Changing a nanobody against a Comamonas DUF4224 protein

The target is a small DUF4224 domain-containing protein from Comamonas, and the sequence used may be just one domain of it.

Target: MAEFLTSQERRELTGFAWRGKQADWLRSKGLPFKTDGSRLIVLRTHVHQWLAGKKFSGGGGVNLGAIK

Starting nanobody: DVQLVESGGGLVQPGGSLRLSCAASGRTFSRSVMGWFRQAPGKAREFVVAILGSGTAVDAVSLEGRFTISRDNAKNTVYLQINSLRPEDTAVYYCASLVPGDLSGVSTNDGFDYWGQGTLVTVSS

Modelled complex:
Amino acid sequence: MAEFLTSQERRELTGFAWRGKQADWLRSKGLPFKTDGSRLIVLRTHVHQWLAGKKFSGGGGVNLGAIK
Amino acid sequence: DVQLVESGGGLVQPGGSLRLSCAASGRTFSRSVMGWFRQAPGKAREFVVAILGSGTAVDAVSLEGRFTISRDNAKNTVYLQINSLRPEDTAVYYCASLVPGDLSGVSTNDGFDYWGQGTLVTVSS
């Protein structure tokens, strides 16, 4: 199982095709993410934790928050 | 606006199997993330499993793969197959829906957007 969400999985999770809107959605939901050039990186384990109800402490827009 | 109705709960013996259904209303089902949660008496609601629009499943590590989620987009229905039932699986099981961002507008809710009323599963020896 890949460590990061695929492009398709990001679209399905966020409901947006555009990386910028995906990032806005993730930020509004408090899901950690990282931007690396043109890539939007979301850890699969963070999505699992978030779906399970974990609240990530958000310094708004932080793409390197509690990612391990 | 989404309404979720769970069914299929009941009394089962330990070691048995049960299949829960969740019928969804509304036009967003095929693009929604669907999930199952459960709440045993006196305990916090617990995540069980979720399924993305693609059919990719996300399950709780502690459930040892005994819970299988599937979806039928033509029927707007999500299913939960529960195998090898144990007394600790006794709970009210809830279906939940996370609507795609482009259809929900501005969301202020962390987590799932819509919830069903629940269906009771009782496992007794």

The target site is mostly helical. It includes acidic Glu9 and Glu12, basic Lys29 and Arg44, hydrophobic Leu13, Trp25, Trp50 and Leu51, and a loop bearing Gly15 and Phe16. Numbering runs sequentially along each chain and follows no antibody scheme.

All structures and outcomes here are predicted, and none is measured. Each candidate changes the nanobody and is compared with the reference, the best design so far. At first this is the starting nanobody, which has no reliable modelled position on the target.

1. The first candidate changes glycine 101 to tryptophan in CDR3, where no contacts can yet be assigned. This is expected to hurt, and the reference stays. The placement remains uncertain, so contacts offer no explanation, though a bulky ring in place of glycine may restrict the loop.

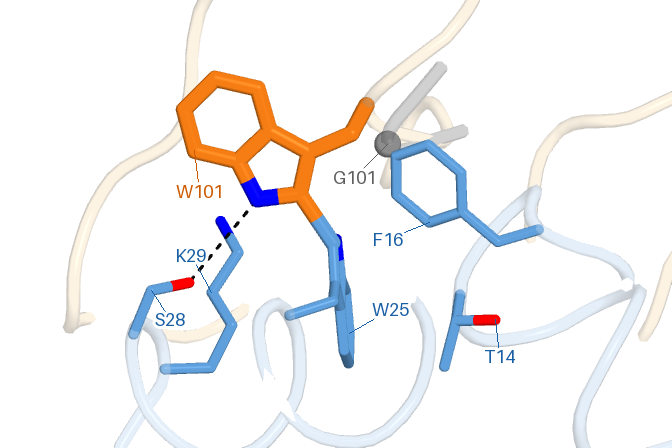
Glycine 101 to tryptophan near target Thr14, Phe16 and Trp25, with the old side chain in gray, the new one in orange and target residues in blue. In every panel, a dashed line is a polar contact in that particular model; the text counts only contacts that most of the models share.

2. Next door, aspartate 102 to asparagine alters another CDR3 residue with no known partner. Predicted binding is about the same, and the change is dropped. Removing the negative charge while keeping the shape does not settle the nanobody's position.

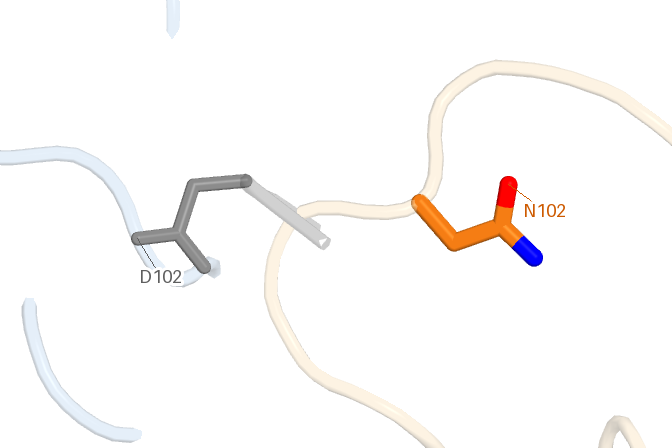
Aspartate 102 to asparagine, with the old binder laid onto the new pose and no target residue close enough to draw.

3. Proline 100 to phenylalanine also falls in CDR3, at a residue whose contacts are unknown. The change is expected to hurt and is set aside. No trustworthy placement emerges, although the large ring may be hard to accommodate here.

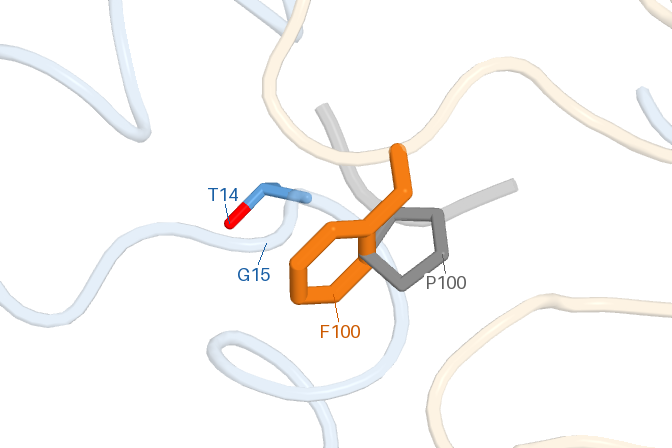
Proline 100 to phenylalanine, beside target Thr14 and Gly15.

4. In CDR2, valine 58 to serine replaces a residue with no assignable contacts. Little difference is expected, so valine stays. With the complex still undefined, this says little about whether the position suits a polar side chain.

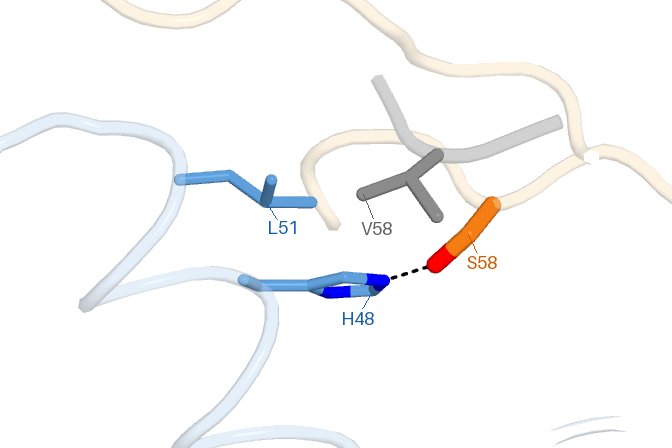
Valine 58 to serine, beside target His48 and Leu51.

5. Back in CDR3, the candidate changes proline 100 to threonine, the proline still having no established partner. The expected effect is neutral, and proline is retained. Thr100 does rest against target Thr14, suggesting that a small side chain fits without adding much.

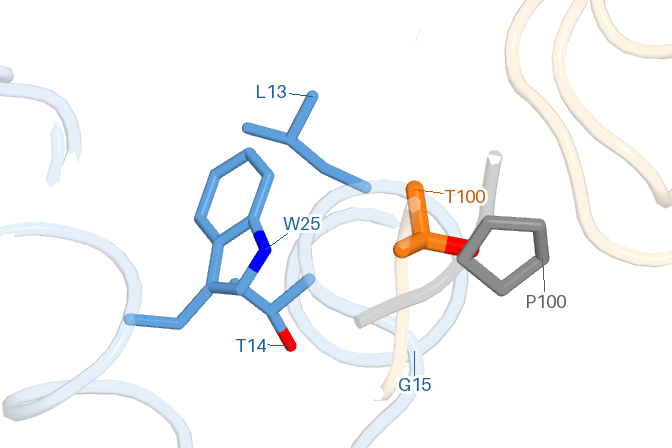
Proline 100 to threonine, with target Leu13, Thr14, Gly15 and Trp25.

6. This candidate pairs asparagine 109 to lysine with phenylalanine 112 to tryptophan, both CDR3 residues without defined contacts. The pair is expected to help and becomes the reference. The backbone of Lys109 hydrogen-bonds to target Lys29, while Trp112 packs against target Leu51 and hydrogen-bonds to its backbone. Tryptophan's ring NH offers a donor that phenylalanine lacks, a plausible advantage, but neither change can be credited alone.

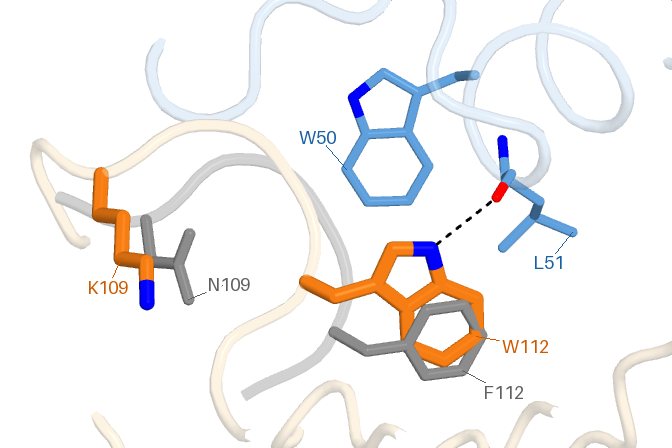
Asparagine 109 to lysine and phenylalanine 112 to tryptophan, with target Trp50 and Leu51.

7. Valine 33 to alanine in CDR1 comes with alanine 50 to glycine in CDR2. Val33 grazes target Leu51, and Ala50 has no lasting contact. The prediction hardly moves, and neither change is kept. Neither smaller residue holds on to the target. The nanobody also loses Val106's packing on target Phe16 and Ser107's backbone hydrogen bond to target Ser28, so those contacts appear dispensable.

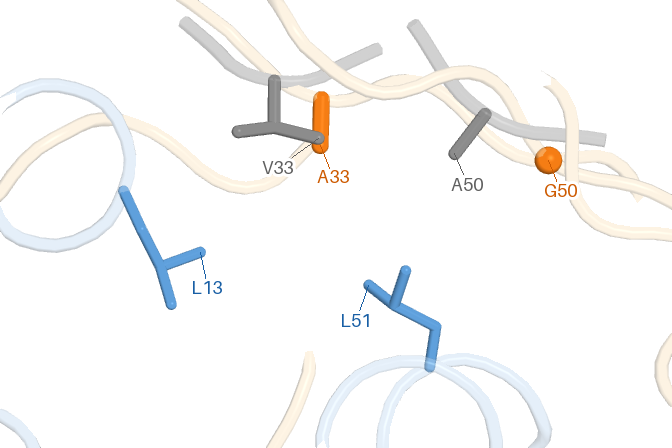
Valine 33 to alanine and alanine 50 to glycine, with target Leu13 and Leu51.

8. Glycine 53 to proline alters a CDR2 residue that does not consistently reach the target. It is expected to help and is carried forward. Pro53 packs against target Glu12, and its ring may also stiffen the loop in a useful shape. The gain comes despite CDR3 losing contacts from Asp102, Val106 and Ser107 to target Gly15, Phe16 and Ser28, respectively.

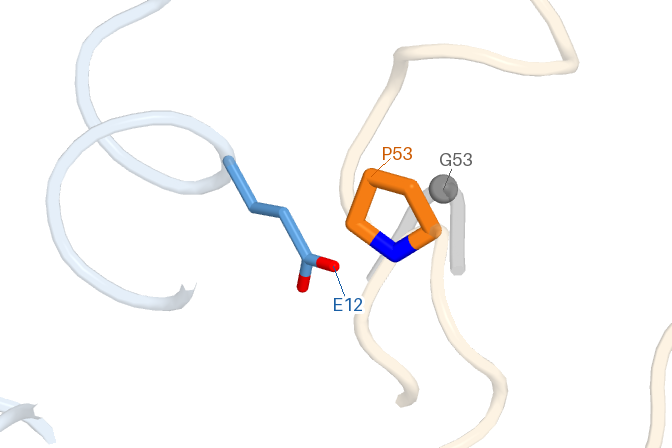
Glycine 53 to proline, beside target Glu12.

9. Valine 58 to isoleucine lengthens a CDR2 side chain that now lies against target His48 and Leu51. This is expected to help greatly, giving a new reference. Ile58 packs on Leu51, and the nanobody's Leu52 gains packing on target Glu9. The extra carbon may seat CDR2 better, though the contacts hardly explain so large a gain. Serine's neutral result here came before the nanobody had a defined position.

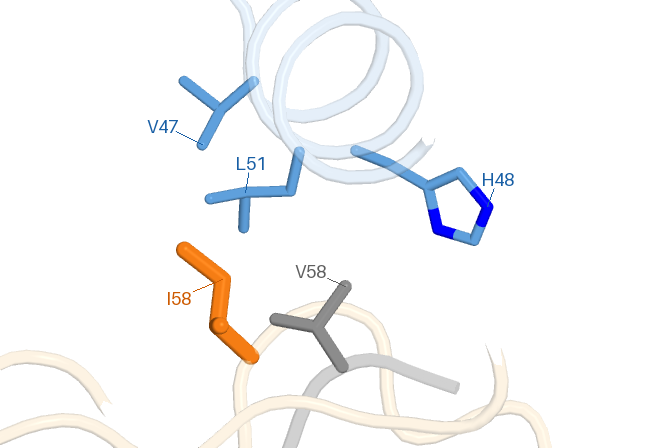
Valine 58 to isoleucine, with target Val47, His48 and Leu51.

10. In CDR1, arginine 31 to lysine replaces a residue that hydrogen-bonds to the backbone of target Gly15. The swap is expected to hurt, so arginine remains. Lys31 only brushes target Glu12, and a new backbone hydrogen bond from the nanobody's Thr108 to target Lys29 does not compensate. Since the charge is preserved, arginine's reach and hydrogen-bonding geometry probably matter.

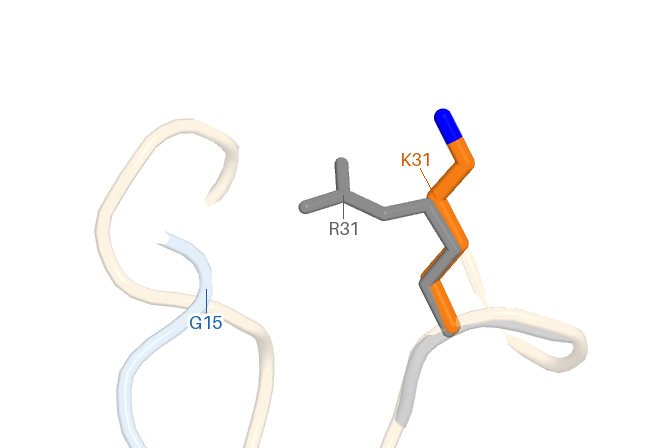
Arginine 31 to lysine, near target Gly15.

11. Serine 54 to lysine changes a CDR2 residue that hydrogen-bonds to target Glu12. The prediction is that it helps, and it joins the reference. Lys54 hydrogen-bonds to Glu12 through its backbone and also packs against it. The long side chain probably adds contact area, and positive charge may suit this acidic patch, although no salt bridge appears.

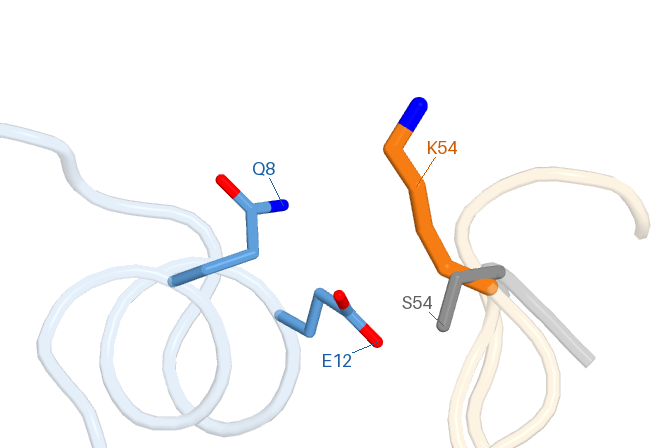
Serine 54 to lysine, with target Gln8 and Glu12.

12. Leucine 98 to arginine alters a CDR3 residue nestled against target Trp25 and Trp50. It is expected to hurt and is not kept. Arg98 still packs on both rings but brings positive charge close to target Lys29, a likely source of repulsion. The nanobody's Val33 also leaves target Leu13, and a new salt bridge from its Asp110 to target Lys55 does not rescue the candidate.

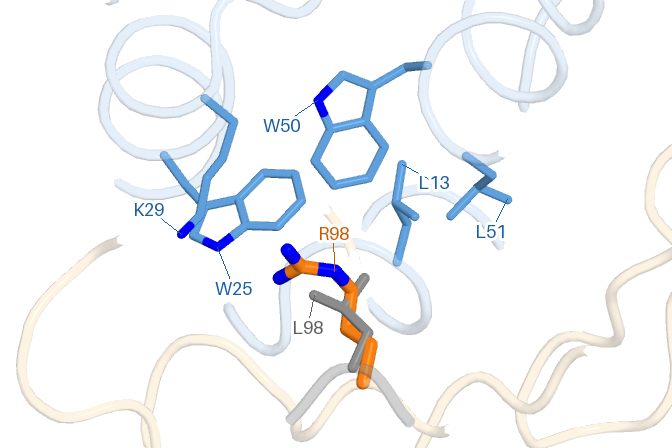
Leucine 98 to arginine, with target Trp25, Lys29 and Trp50.

13. Leucine 52 to threonine in CDR2 is combined with glycine 111 to alanine in CDR3. Leu52 packs on target Glu9 and Glu12, while Gly111 skims target Trp50. Together they are expected to hurt, and both are discarded. Thr52 has no stable contact, whereas Ala111 packs on target Trp50 and Leu51 and makes a backbone hydrogen bond to target Lys29. The nanobody shifts, gaining a salt bridge from Lys54 to target Glu12 but losing the contacts of Arg31, Val33 and Pro53. Those losses may outweigh the gains, and either change could be responsible.

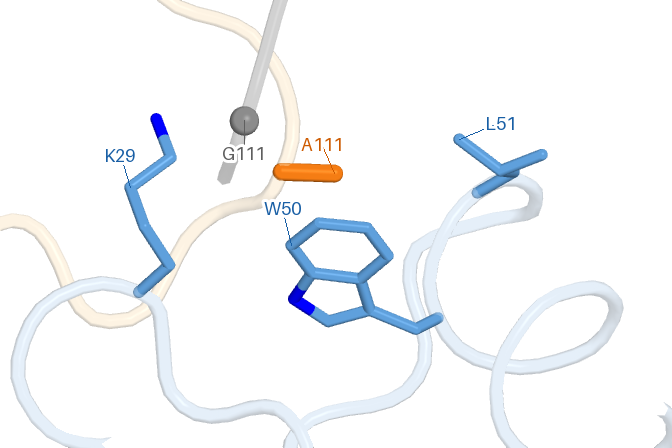
Glycine 111 to alanine, with target Lys29, Trp50 and Leu51.

14. Leucine 52 to arginine, made alone, replaces the same CDR2 side chain lying on target Glu9 and Glu12. This is expected to hurt, and leucine stays. Arg52 forms salt bridges with both glutamates but also approaches the like-charged target Arg44. The nanobody moves, and its Arg31, Val33 and framework Phe47 lose their contacts with target Gly15, Leu13 and Leu51, respectively. Together with the threonine candidate, this suggests that leucine's nonpolar shape helps hold the pose.

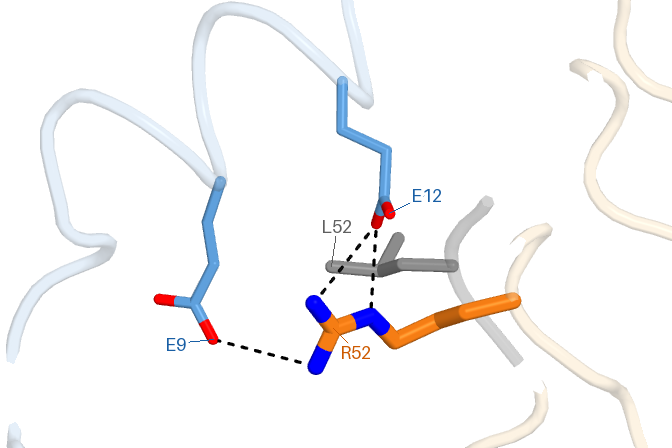
Leucine 52 to arginine, with target Glu9 and Glu12.

15. Proline 53 to threonine in CDR2 accompanies aspartate 110 to arginine in CDR3. Pro53 rests on target Glu12, and Asp110 lightly touches target Lys55. The combination is expected to hurt badly, leaving the reference unchanged. Thr53 hydrogen-bonds to Glu12 through backbone and side chain, and Arg110 packs on target Lys29. CDR3 gains further polar contacts to Lys29, but the nanobody's Arg31 loses its bond to target Gly15. Lost rigidity or added positive charge near the target lysines could be to blame.

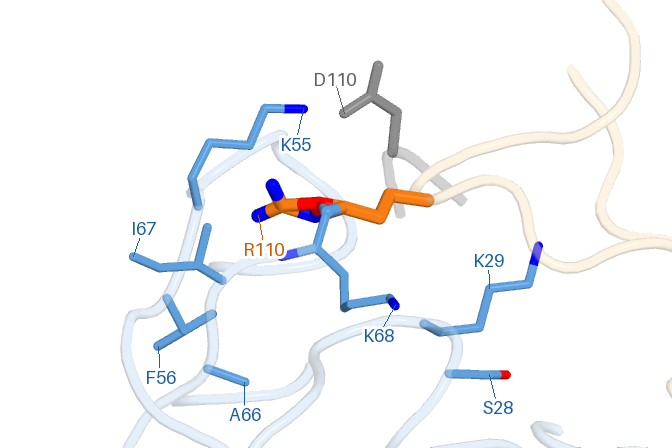
Aspartate 110 to arginine, with target Ser28, Lys29 and Lys55.

16. In CDR3, lysine 109 to leucine is paired with tryptophan 112 to phenylalanine. Lys109 now has no persistent contact, while Trp112 packs on target Leu51 and hydrogen-bonds to its backbone. The pair is expected to hurt and is dropped. Leu109 grazes target Lys29 and Trp50. Phe112 keeps the packing but lacks the hydrogen bond, and the nanobody's Arg31 again releases target Gly15. This fits a role for tryptophan's NH without isolating it.

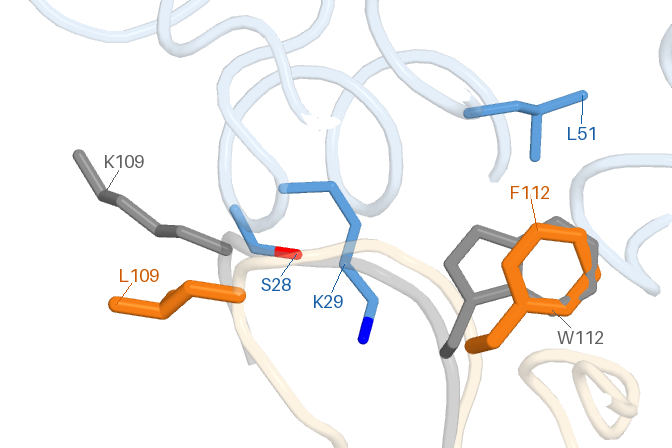
Lysine 109 to leucine and tryptophan 112 to phenylalanine, with target Ser28, Lys29 and Leu51.

17. This candidate changes aspartate 59 to serine in CDR2 and leucine 98 to proline in CDR3. Asp59's backbone hydrogen-bonds to target His48, and Leu98 packs on target Trp25 and Trp50. They are expected to hurt severely, so neither is retained. The nanobody no longer has a dependable placement. Proline may distort the base of CDR3 and remove its packing, but the serine could contribute too.

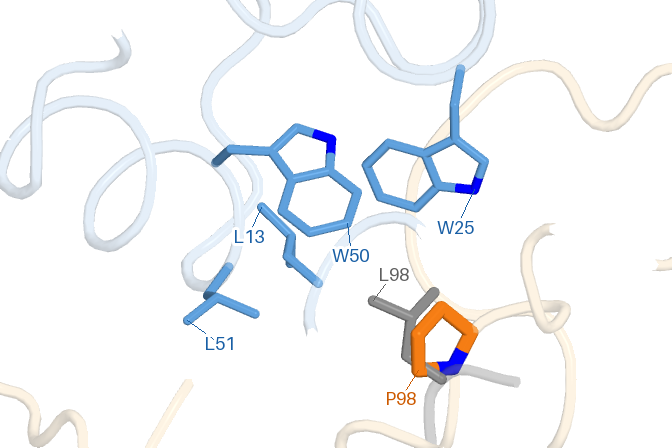
Leucine 98 to proline, with target Leu13, Trp25, Trp50 and Leu51.

18. Serine 104 to glycine trims a CDR3 residue that makes no sustained contact. No real effect is expected, and the reference stands. Gly104 also stays clear of the target. The nanobody's Asp59 loses its backbone hydrogen bond to target His48, apparently at little cost.

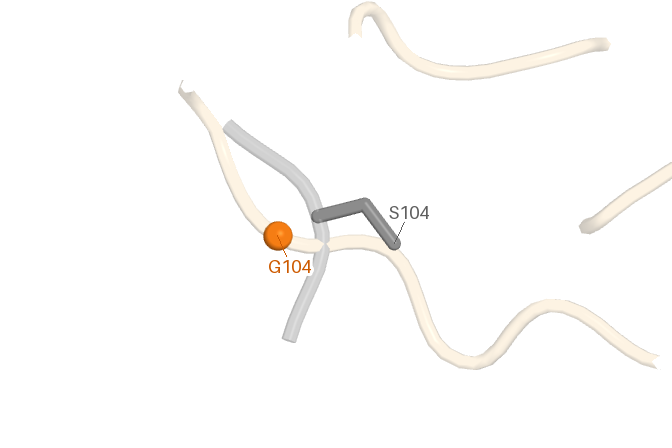
Serine 104 to glycine, with no target residue close enough to draw.

19. Proline 100 to isoleucine replaces a CDR3 residue that now just brushes target Thr14 and Gly15. It is expected to hurt a great deal, and proline is kept. Ile100 packs on both and on target Trp25, while CDR2 gains backbone hydrogen bonds to target Glu12. However, the nanobody's Arg31, Val33 and Leu52 lose their contacts with target Gly15, Leu13 and Glu9, respectively. With phenylalanine also unfavorable and threonine neutral in the starting design, the position seems to have little room for bulk.

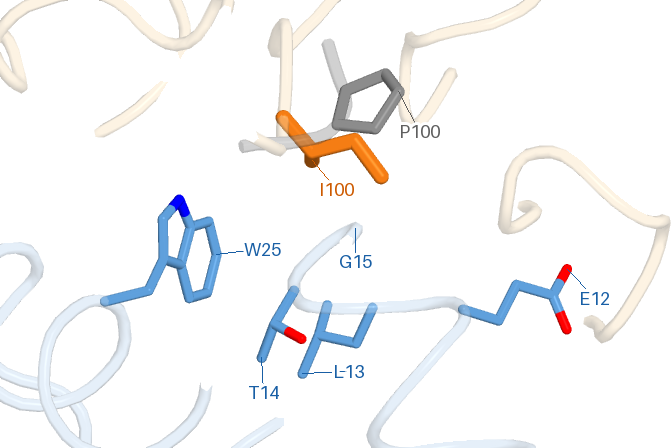
Proline 100 to isoleucine, with target Thr14, Gly15 and Trp25.

The best design overall is candidate 11, which carries Pro53, Lys54, Ile58, Lys109 and Trp112. It is predicted to bind far better than the start, with a confidently modelled interface.

Final nanobody: DVQLVESGGGLVQPGGSLRLSCAASGRTFSRSVMGWFRQAPGKAREFVVAILPKGTAIDAVSLEGRFTISRDNAKNTVYLQINSLRPEDTAVYYCASLVPGDLSGVSTKDGWDYWGQGTLVTVSS

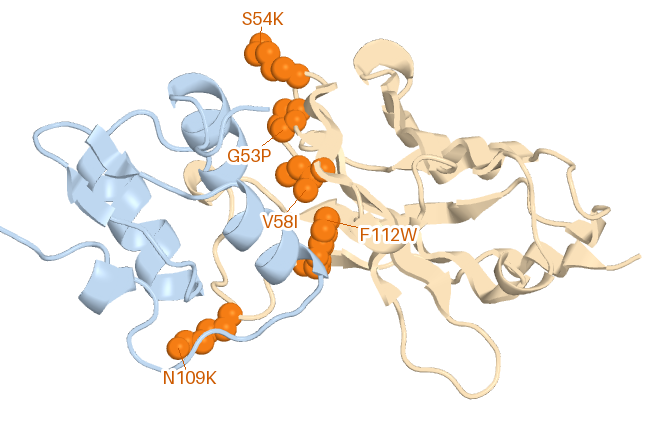
The whole final complex, with the target in pale blue, the binder in pale orange and side chains that differ from the start as orange spheres.

The predictions favor a nanobody that covers the target's hydrophobic patch with nonpolar and aromatic side chains. Its Ile58 and framework Phe47 pack on target His48 and Leu51, its Leu98 on target Trp25 and Trp50, and its Val33 on target Leu13. Its Trp112, introduced together with Lys109, adds both packing and a hydrogen bond at target Leu51.

At target Glu9 and Glu12, the predictions favor close packing from CDR2: leucine at 52, rigid proline at 53 and long lysine at 54. At the target's Thr14 to Phe16 stretch, they favor arginine at nanobody position 31 to reach the Gly15 backbone, compact proline at 100, and glycine at 101, whose backbone bonds to that of target Thr14.

They disfavor bulk at nanobody positions 100 and 101, lysine at 31, and arginine at 52 or 98, where it meets a positive target residue. New salt bridges and extra packing are not expected to help here when they displace the contacts that already hold the nanobody in place.